# Nanobody design against a Lachnospiraceae acylphosphatase

The target is an acylphosphatase from Lachnospiraceae: MNKKIRRRFCFKGHVQGVGFRYKTYYLAQKYNVTGWVQNEFDGSVTSEVQGDEVSVDLILQALFNDRYIRIDDMETKALPLEENERGFAMRN

The starting nanobody, numbered sequentially along the chain: QVQLVETGGGLVQPGGSLRLSCTASGFSVSEYDPTWYRQAPGKQRELVAVIFAYTGSTNYTDSVRGRFTISRDNTKNMVYLQMNSLKPEDTAVYYCNVGDVSSWGQGTQVTVSS

Modelled complex:
Amino acid sequence: MNKKIRRRFCFKGHVQGVGFRYKTYYLAQKYNVTGWVQNEFDGSVTSEVQGDEVSVDLILQALFNDRYIRIDDMETKALPLEENERGFAMRN
Amino acid sequence: QVQLVETGGGLVQPGGSLRLSCTASGFSVSEYDPTWYRQAPGKQRELVAVIFAYTGSTNYTDSVRGRFTISRDNTKNMVYLQMNSLKPEDTAVYYCNVGDVSSWGQGTQVTVSS
């Protein structure tokens, strides 16, 4: 039974300028996940992702396995579902 | 309310092994991505290993891949790090966490030296 969840992430490391937002957007389409991803001025990338729990984990695994992305720190926080959310946005 | 207690550190010779334990209270480790971090003197804290909560898959920083193994026991609310083939560069204070970087334990010192 796949439970729908929403998680907020803050990624630090070599995460900007390496295609992180585009890869996350692509993975969101592939796994039918909604939410957003955003570069921050301090060099981190933040994201909120919503979908079934396995799909969210698969996105994280793919980001961790990318050759050009290096995640040195990952803060996560569980969030309430956003019932009206559609699509996945690359924010700036 | 959230508490994390790391144990199992010590002094070990190169090539040796240690098993670290993390006891969590105030939350369930099964609802988060259990993670080990380490911090060497003069360096920033770095992620070492993670378990993805829902798939159970693991990932490691490149310098420890193949030598360290993260695992968990959800019934005991514990997380473990088995460290094999230890090297001097593994010397650090090791911390467990579940993604909430505002709640850290005291860590456990691992020293790899002859």
């Amino acid at each position: 039974m796949n439970k729908k969840i929403r998680r907020r992430f803050c990624f630090k490391g070599h995460v900007q300028g390496v295609g992180f937002r585009y890869k996350t957007y692509y993975l969101a389409q592939k796994y039918n996940v909604t939410g957003w991803v955003q570069n921050e001025f301090d060099g981190s990338v933040t994201s909120e992702v919503q979908g079934d729990e396995v799909s969210v984990d698969l996105i994280l695994q793919a980001l961790f396995n990318d050759r050009y992305i290096r995640i040195d720190d990952m803060e996560t926080k569980a969030l309430p579902l956003e019932e009206n959310e559609r699509g996945f946005a690359m924010r700036n | 309310q959230v508490q994390l207690v790391e144990t199992g550190g010590g002094l070990v010779q190169p090539g040796g092994s240690l098993r670290l334990s993390c006891t969590a209270s105030g939350f369930s480790v099964s609802e988060y991505d259990p993670t080990w971090y380490r911090q060497a003197p003069g360096k920033q804290r770095e992620l070492v290993a993670v378990i993805f909560a829902y798939t159970g898959s693991t990932n490691y920083t490149d310098s420890v891949r193949g030598r360290f193994t993260i695992s968990r026991d959800n019934t005991k609310n514990m997380v473990y790090l088995q460290m094999n083939s230890l090297k001097p560069e593994d010397t650090a204070v090791y911390y467990c966490n579940v993604g909430d970087v505002s709640s850290w334990g005291q860590g456990t010192q691992v020293t790899v030296s002859s």

All structures, and all judgments of whether binding rises, falls or holds, are computed rather than measured.

## CDR2 and the target helix

The first candidate is F52P, in the binder's CDR2, and its predicted binding is much weaker. F52 lies against D57, L60, Q61 and F64 on a target helix. With proline, no reliable bound structure emerges, plausibly because its small ring cannot cover that surface and also constrains the backbone.

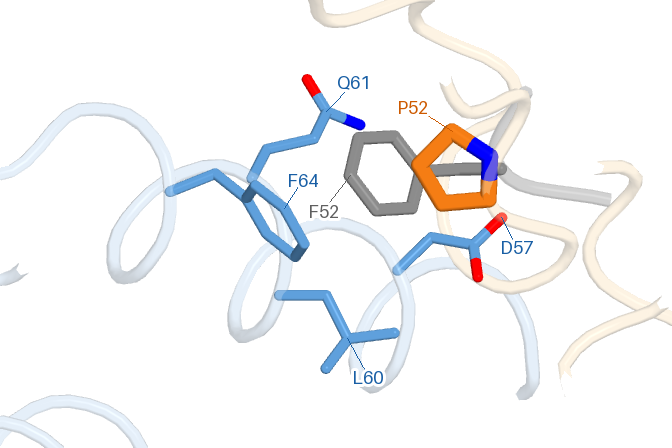
F52P overlaid on the earlier pose near target D57, L60, Q61 and F64, with the old side chain gray, the new one orange and target residues blue. Throughout, dashed lines are the polar contacts of just the one model drawn; the text counts only contacts that most of the models share.

For the N59I variant, also in CDR2, binding probably deteriorates sharply. N59 rests on target F64 and hydrogen-bonds to target N65. Isoleucine cannot make that bond, which may be why the complex becomes uncertain.

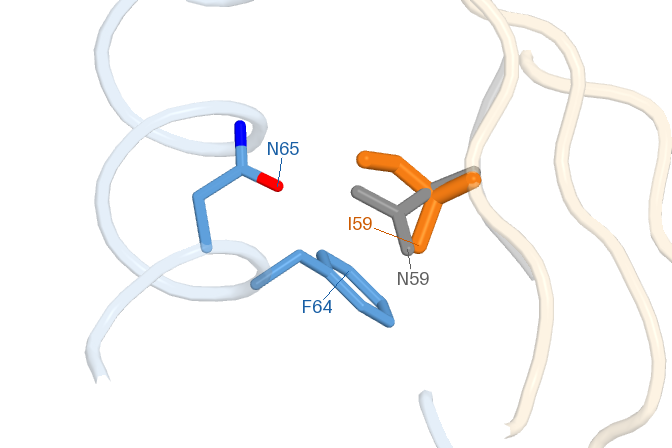
N59I beside target F64 and N65.

Introducing F52S is predicted to lower binding greatly, with no dependable pose. Serine is small and polar, so it likely leaves the target's hydrophobic L60 and F64 poorly covered.

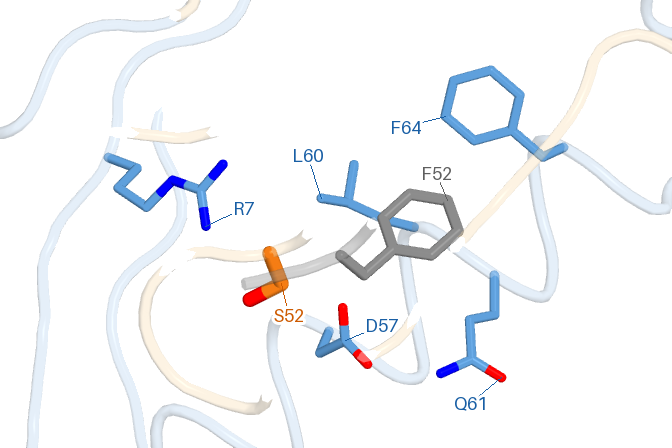
F52S with target R7, D57, L60, Q61 and F64.

For T55K, the model expects binding to fall steeply. T55, in CDR2, hydrogen-bonds to target D57 and Q61. Lysine might seem a natural partner for aspartate, but the variant has no clear placement. Its long, charged side chain may fit badly so close to the helix.

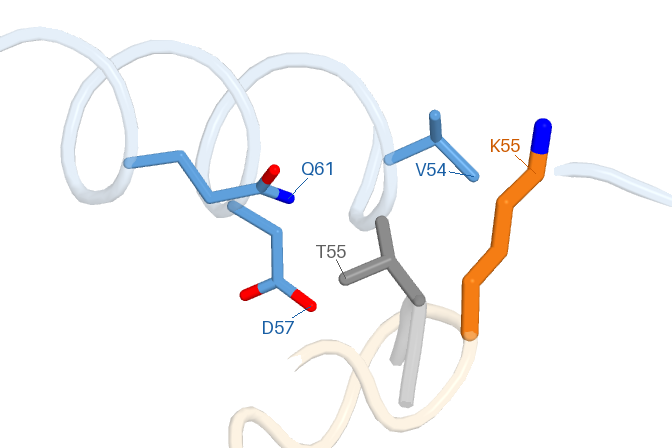
T55K overlaid on the earlier pose near target V54, D57 and Q61.

## CDR2 together with CDR1 and CDR3

Predicted binding after F52Y, combined with V98T and D100L in CDR3, is much weaker, and the pose is unresolved. Tyrosine adds a hydroxyl to the ring lying on the helix, while V98 and D100 only graze target T76. Burying that hydroxyl could be costly, but the replacements cannot be separated.

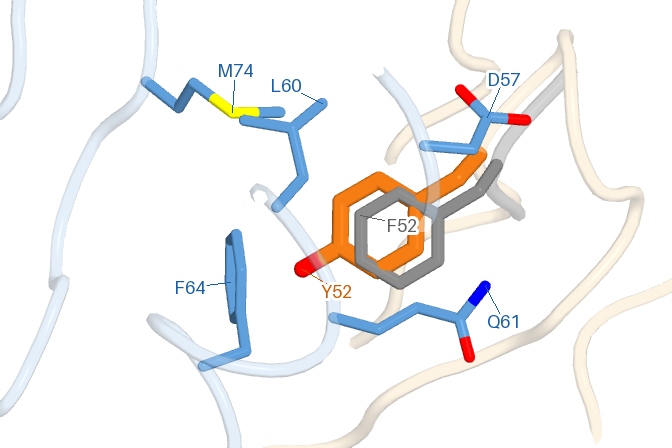
F52Y overlaid on the earlier pose near target D57, L60, Q61, F64 and M74.

For the variant with D33K, Y54D and D100N, binding probably deteriorates badly, and no convincing complex forms. D33, in CDR1, makes a salt bridge with target R7, which lysine would repel. Y54, in CDR2, contacts target I5, E53 and D57, so aspartate would bring negative charge to an acidic patch. Either could contribute, as could the change at the peripheral D100.

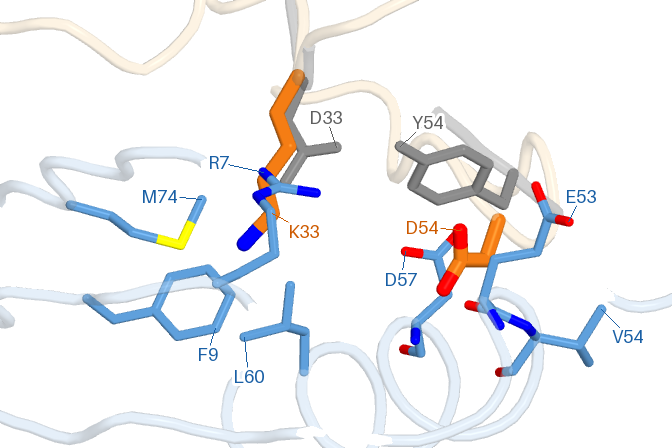
D33K and Y54D overlaid on the earlier pose, with target residues including R7, E53 and D57.

Introducing V98F alone is expected to raise binding. V98 only brushes target T76, and F98 has no consistent target contact, so the contacts do not explain the gain. This candidate becomes the working design.

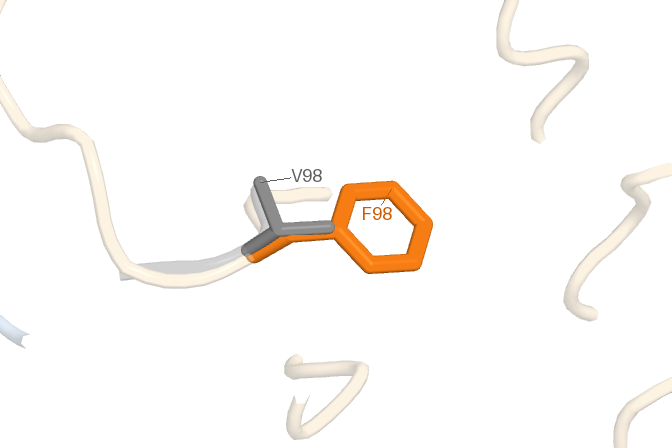
V98F, with no target residue close enough to be drawn.

## The edge of the target's sheet and the neighboring helix

For G99F, in CDR3, the model expects binding to fall far below that of the working design. G99 forms a backbone-to-backbone hydrogen bond with T76, on a target strand. Phenylalanine packs against target M74 and T76 but loses that bond. New CDR2 contacts with target D57 and L58 evidently do not compensate.

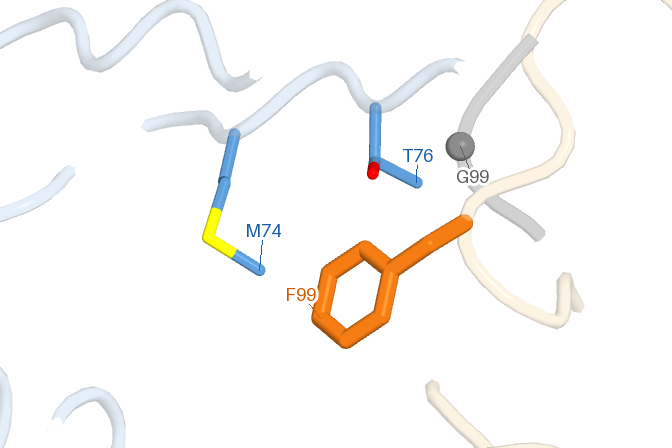
G99F beside target M74 and T76.

Predicted binding after F52W is weaker. Tryptophan keeps the helix contacts of F52 and also reaches target M74, but binder V50 loses touch with target F64. The larger ring may crowd its surroundings.

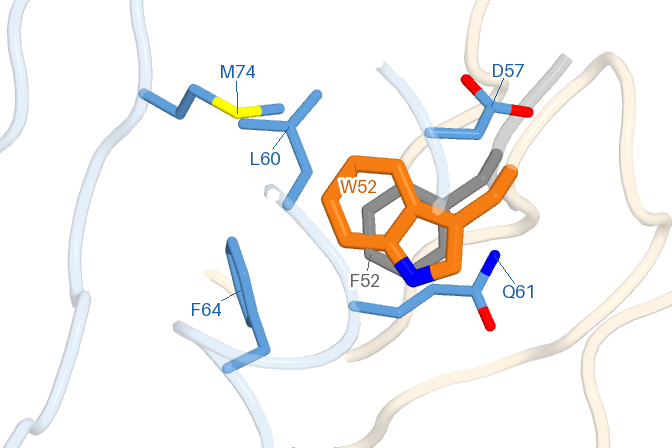
F52W with target D57, L60, Q61, F64 and M74.

For the variant with V50G, A53K and V101L, binding probably deteriorates severely, leaving no trustworthy pose. Glycine removes the side chain that meets target F64, lysine adds bulk and charge near target D57, and leucine enlarges the residue resting on target E75. No single replacement can be blamed.

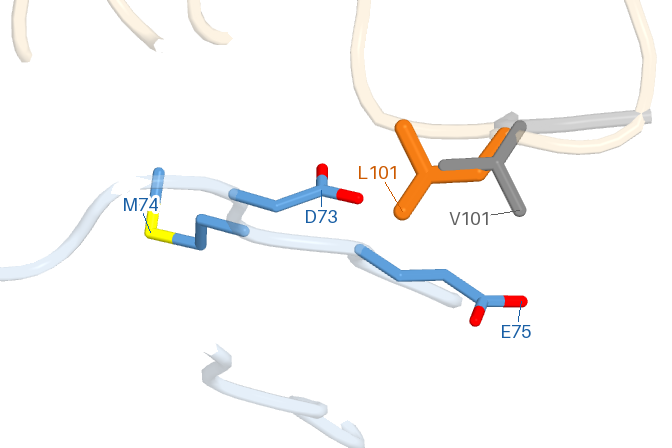
V101L overlaid on the earlier pose near target D73, M74 and E75.

Introducing G99A is predicted to lower binding. Alanine touches target T76, but even a methyl group costs the backbone hydrogen bond. Binder D100 gains contact with target A78, while binder L47 and V101 lose their packing on target D72 and E75. This suggests a shift along the strand.

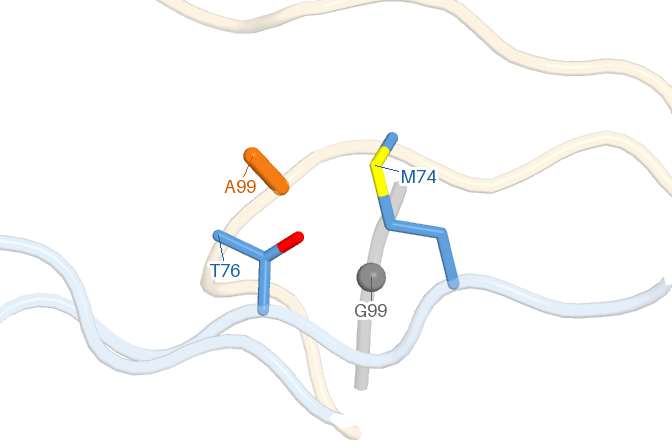
G99A beside target M74 and T76.

For G99Q, the model expects binding to fall sharply. Glutamine likewise trades the backbone bond for packing on target T76. Binder D100 gains a hydrogen bond to the backbone of target A78, but binder V101 leaves target E75. Small, polar and aromatic side chains all fare worse than glycine, suggesting that this position needs a close backbone approach.

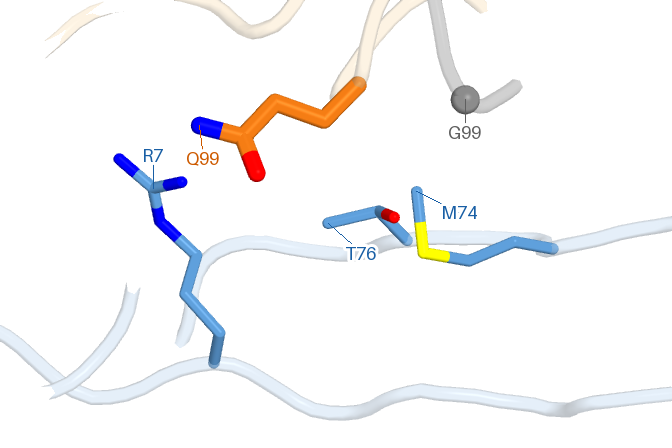
G99Q with target R7, M74 and T76.

## Between helix and sheet

Predicted binding after D33Y is stronger. In the working design, D33 no longer shows its salt bridge to target R7 and sits near the like charge of target D57. Tyrosine removes that repulsion, hydrogen-bonds to D57 and packs against target F9, L60, M74 and T76. Binder A53 also gains a backbone hydrogen bond to D57. A ring with a polar tip seems well matched to this largely hydrophobic patch with an acidic rim. D33Y joins V98F in the working design.

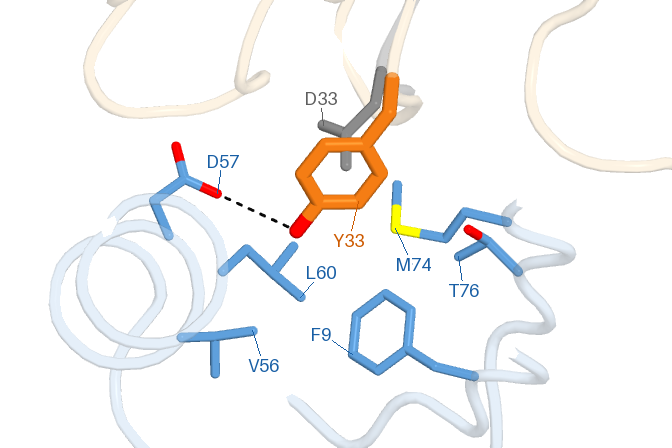
D33Y among target F9, V56, D57, L60, M74 and T76.

For F52P, now on this background, binding probably deteriorates sharply. Proline makes only glancing contact with target D57, L60 and F64, where phenylalanine packs closely. Binder A53 loses its bond to D57, and binder Y54 loses target I5 and R7, so the disruption appears to spread along the loop.

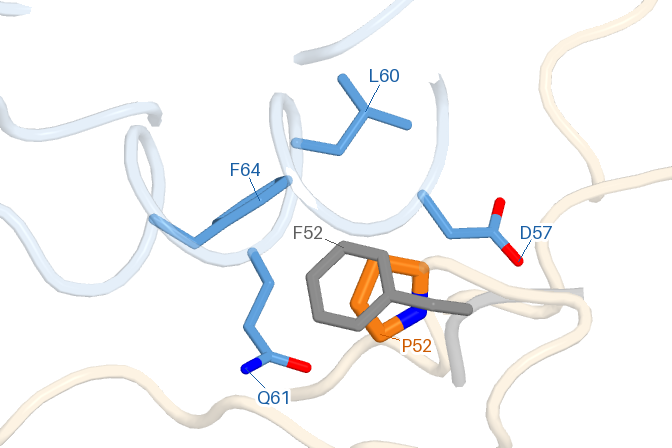
F52P with target D57, L60, Q61 and F64.

## The CDR2 tip and CDR1

Introducing Y54D, S57T and N59G together is expected to lower binding greatly, and the complex cannot be placed with confidence. Aspartate again replaces the ring beside target E53 and D57, threonine adds a branch against target Q61, and glycine removes the side chain that meets target F64 and N65. Charge repulsion and lost contacts are both plausible causes, though neither is isolated.

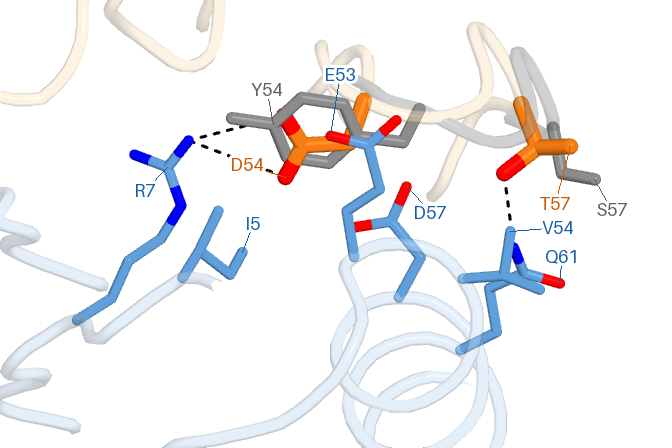
Y54D and S57T with target I5, R7, E53, V54, D57 and Q61.

For A53V, Y54G and T55I together, the model expects binding to rise. V53 loses alanine's backbone bond to target D57 and hardly reaches the helix. G54 gives up tyrosine's side-chain contacts but keeps its backbone bond to D57. I55 exchanges threonine's hydrogen bonds for packing against target V54, D57, L58 and Q61. In CDR1, E31 gains a salt bridge to target K3, and both its backbone and binder Y33 now hydrogen-bond to target R7.

A smaller loop tip with a hydrophobic neighbor may seat the binder better, but the credit belongs to the set. All three replacements enter the working design.

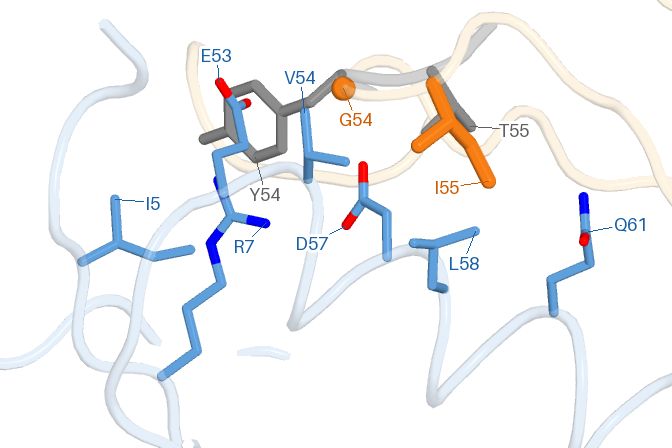
T55I and Y54G with target residues including V54, D57, L58 and Q61.

Predicted binding after Y32F, in CDR1, is about the same. Y32 rests on target T76, whereas phenylalanine contacts target R7 and A78, and binder E31 loses its salt bridge to target K3. The hydroxyl appears dispensable, but removing it brings no clear gain, so the working design keeps Y32.

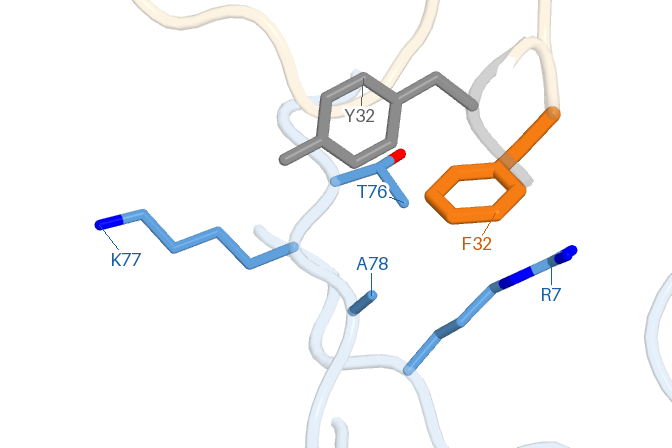
Y32F with target R7, T76, K77 and A78.

## The whole interface

The best design carries D33Y, A53V, Y54G, T55I and V98F. It has a confidently modelled interface and is predicted to bind far better than the starting nanobody.

Its sequence is: QVQLVETGGGLVQPGGSLRLSCTASGFSVSEYYPTWYRQAPGKQRELVAVIFVGIGSTNYTDSVRGRFTISRDNTKNMVYLQMNSLKPEDTAVYYCNFGDVSSWGQGTQVTVSS

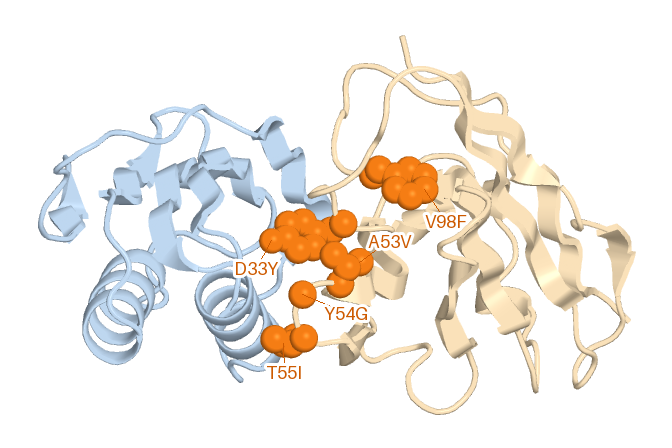
The final complex, with the target pale blue, the binder pale orange and the side chains that differ from the start as orange spheres.

Along the target helix, the predictions favor phenylalanine at binder position 52, over D57, L60, Q61 and F64, and asparagine at 59, beside F64 and N65. Between helix and sheet, they favor tyrosine at 33, which covers hydrophobic surface while hydrogen-bonding to target R7 and D57. At the CDR2 tip they favor V53, G54 and I55 as a group.

Along the target strand, the modelled interface relies on backbone pairing, from binder G99 to target T76 and from framework L47 to target D72. Framework Y37 adds hydrogen bonds to target D73 and M74. Phenylalanine is preferred to valine at binder position 98 for reasons the contacts do not reveal, and position 32 accepts tyrosine or phenylalanine.

The predictions argue against adding a side chain at binder position 99, shrinking or enlarging F52, and placing lysine at 55 or isoleucine at 59. Negative charge near target E53 and D57 also looks unfavorable, although aspartate at binder position 54 appears only alongside other replacements.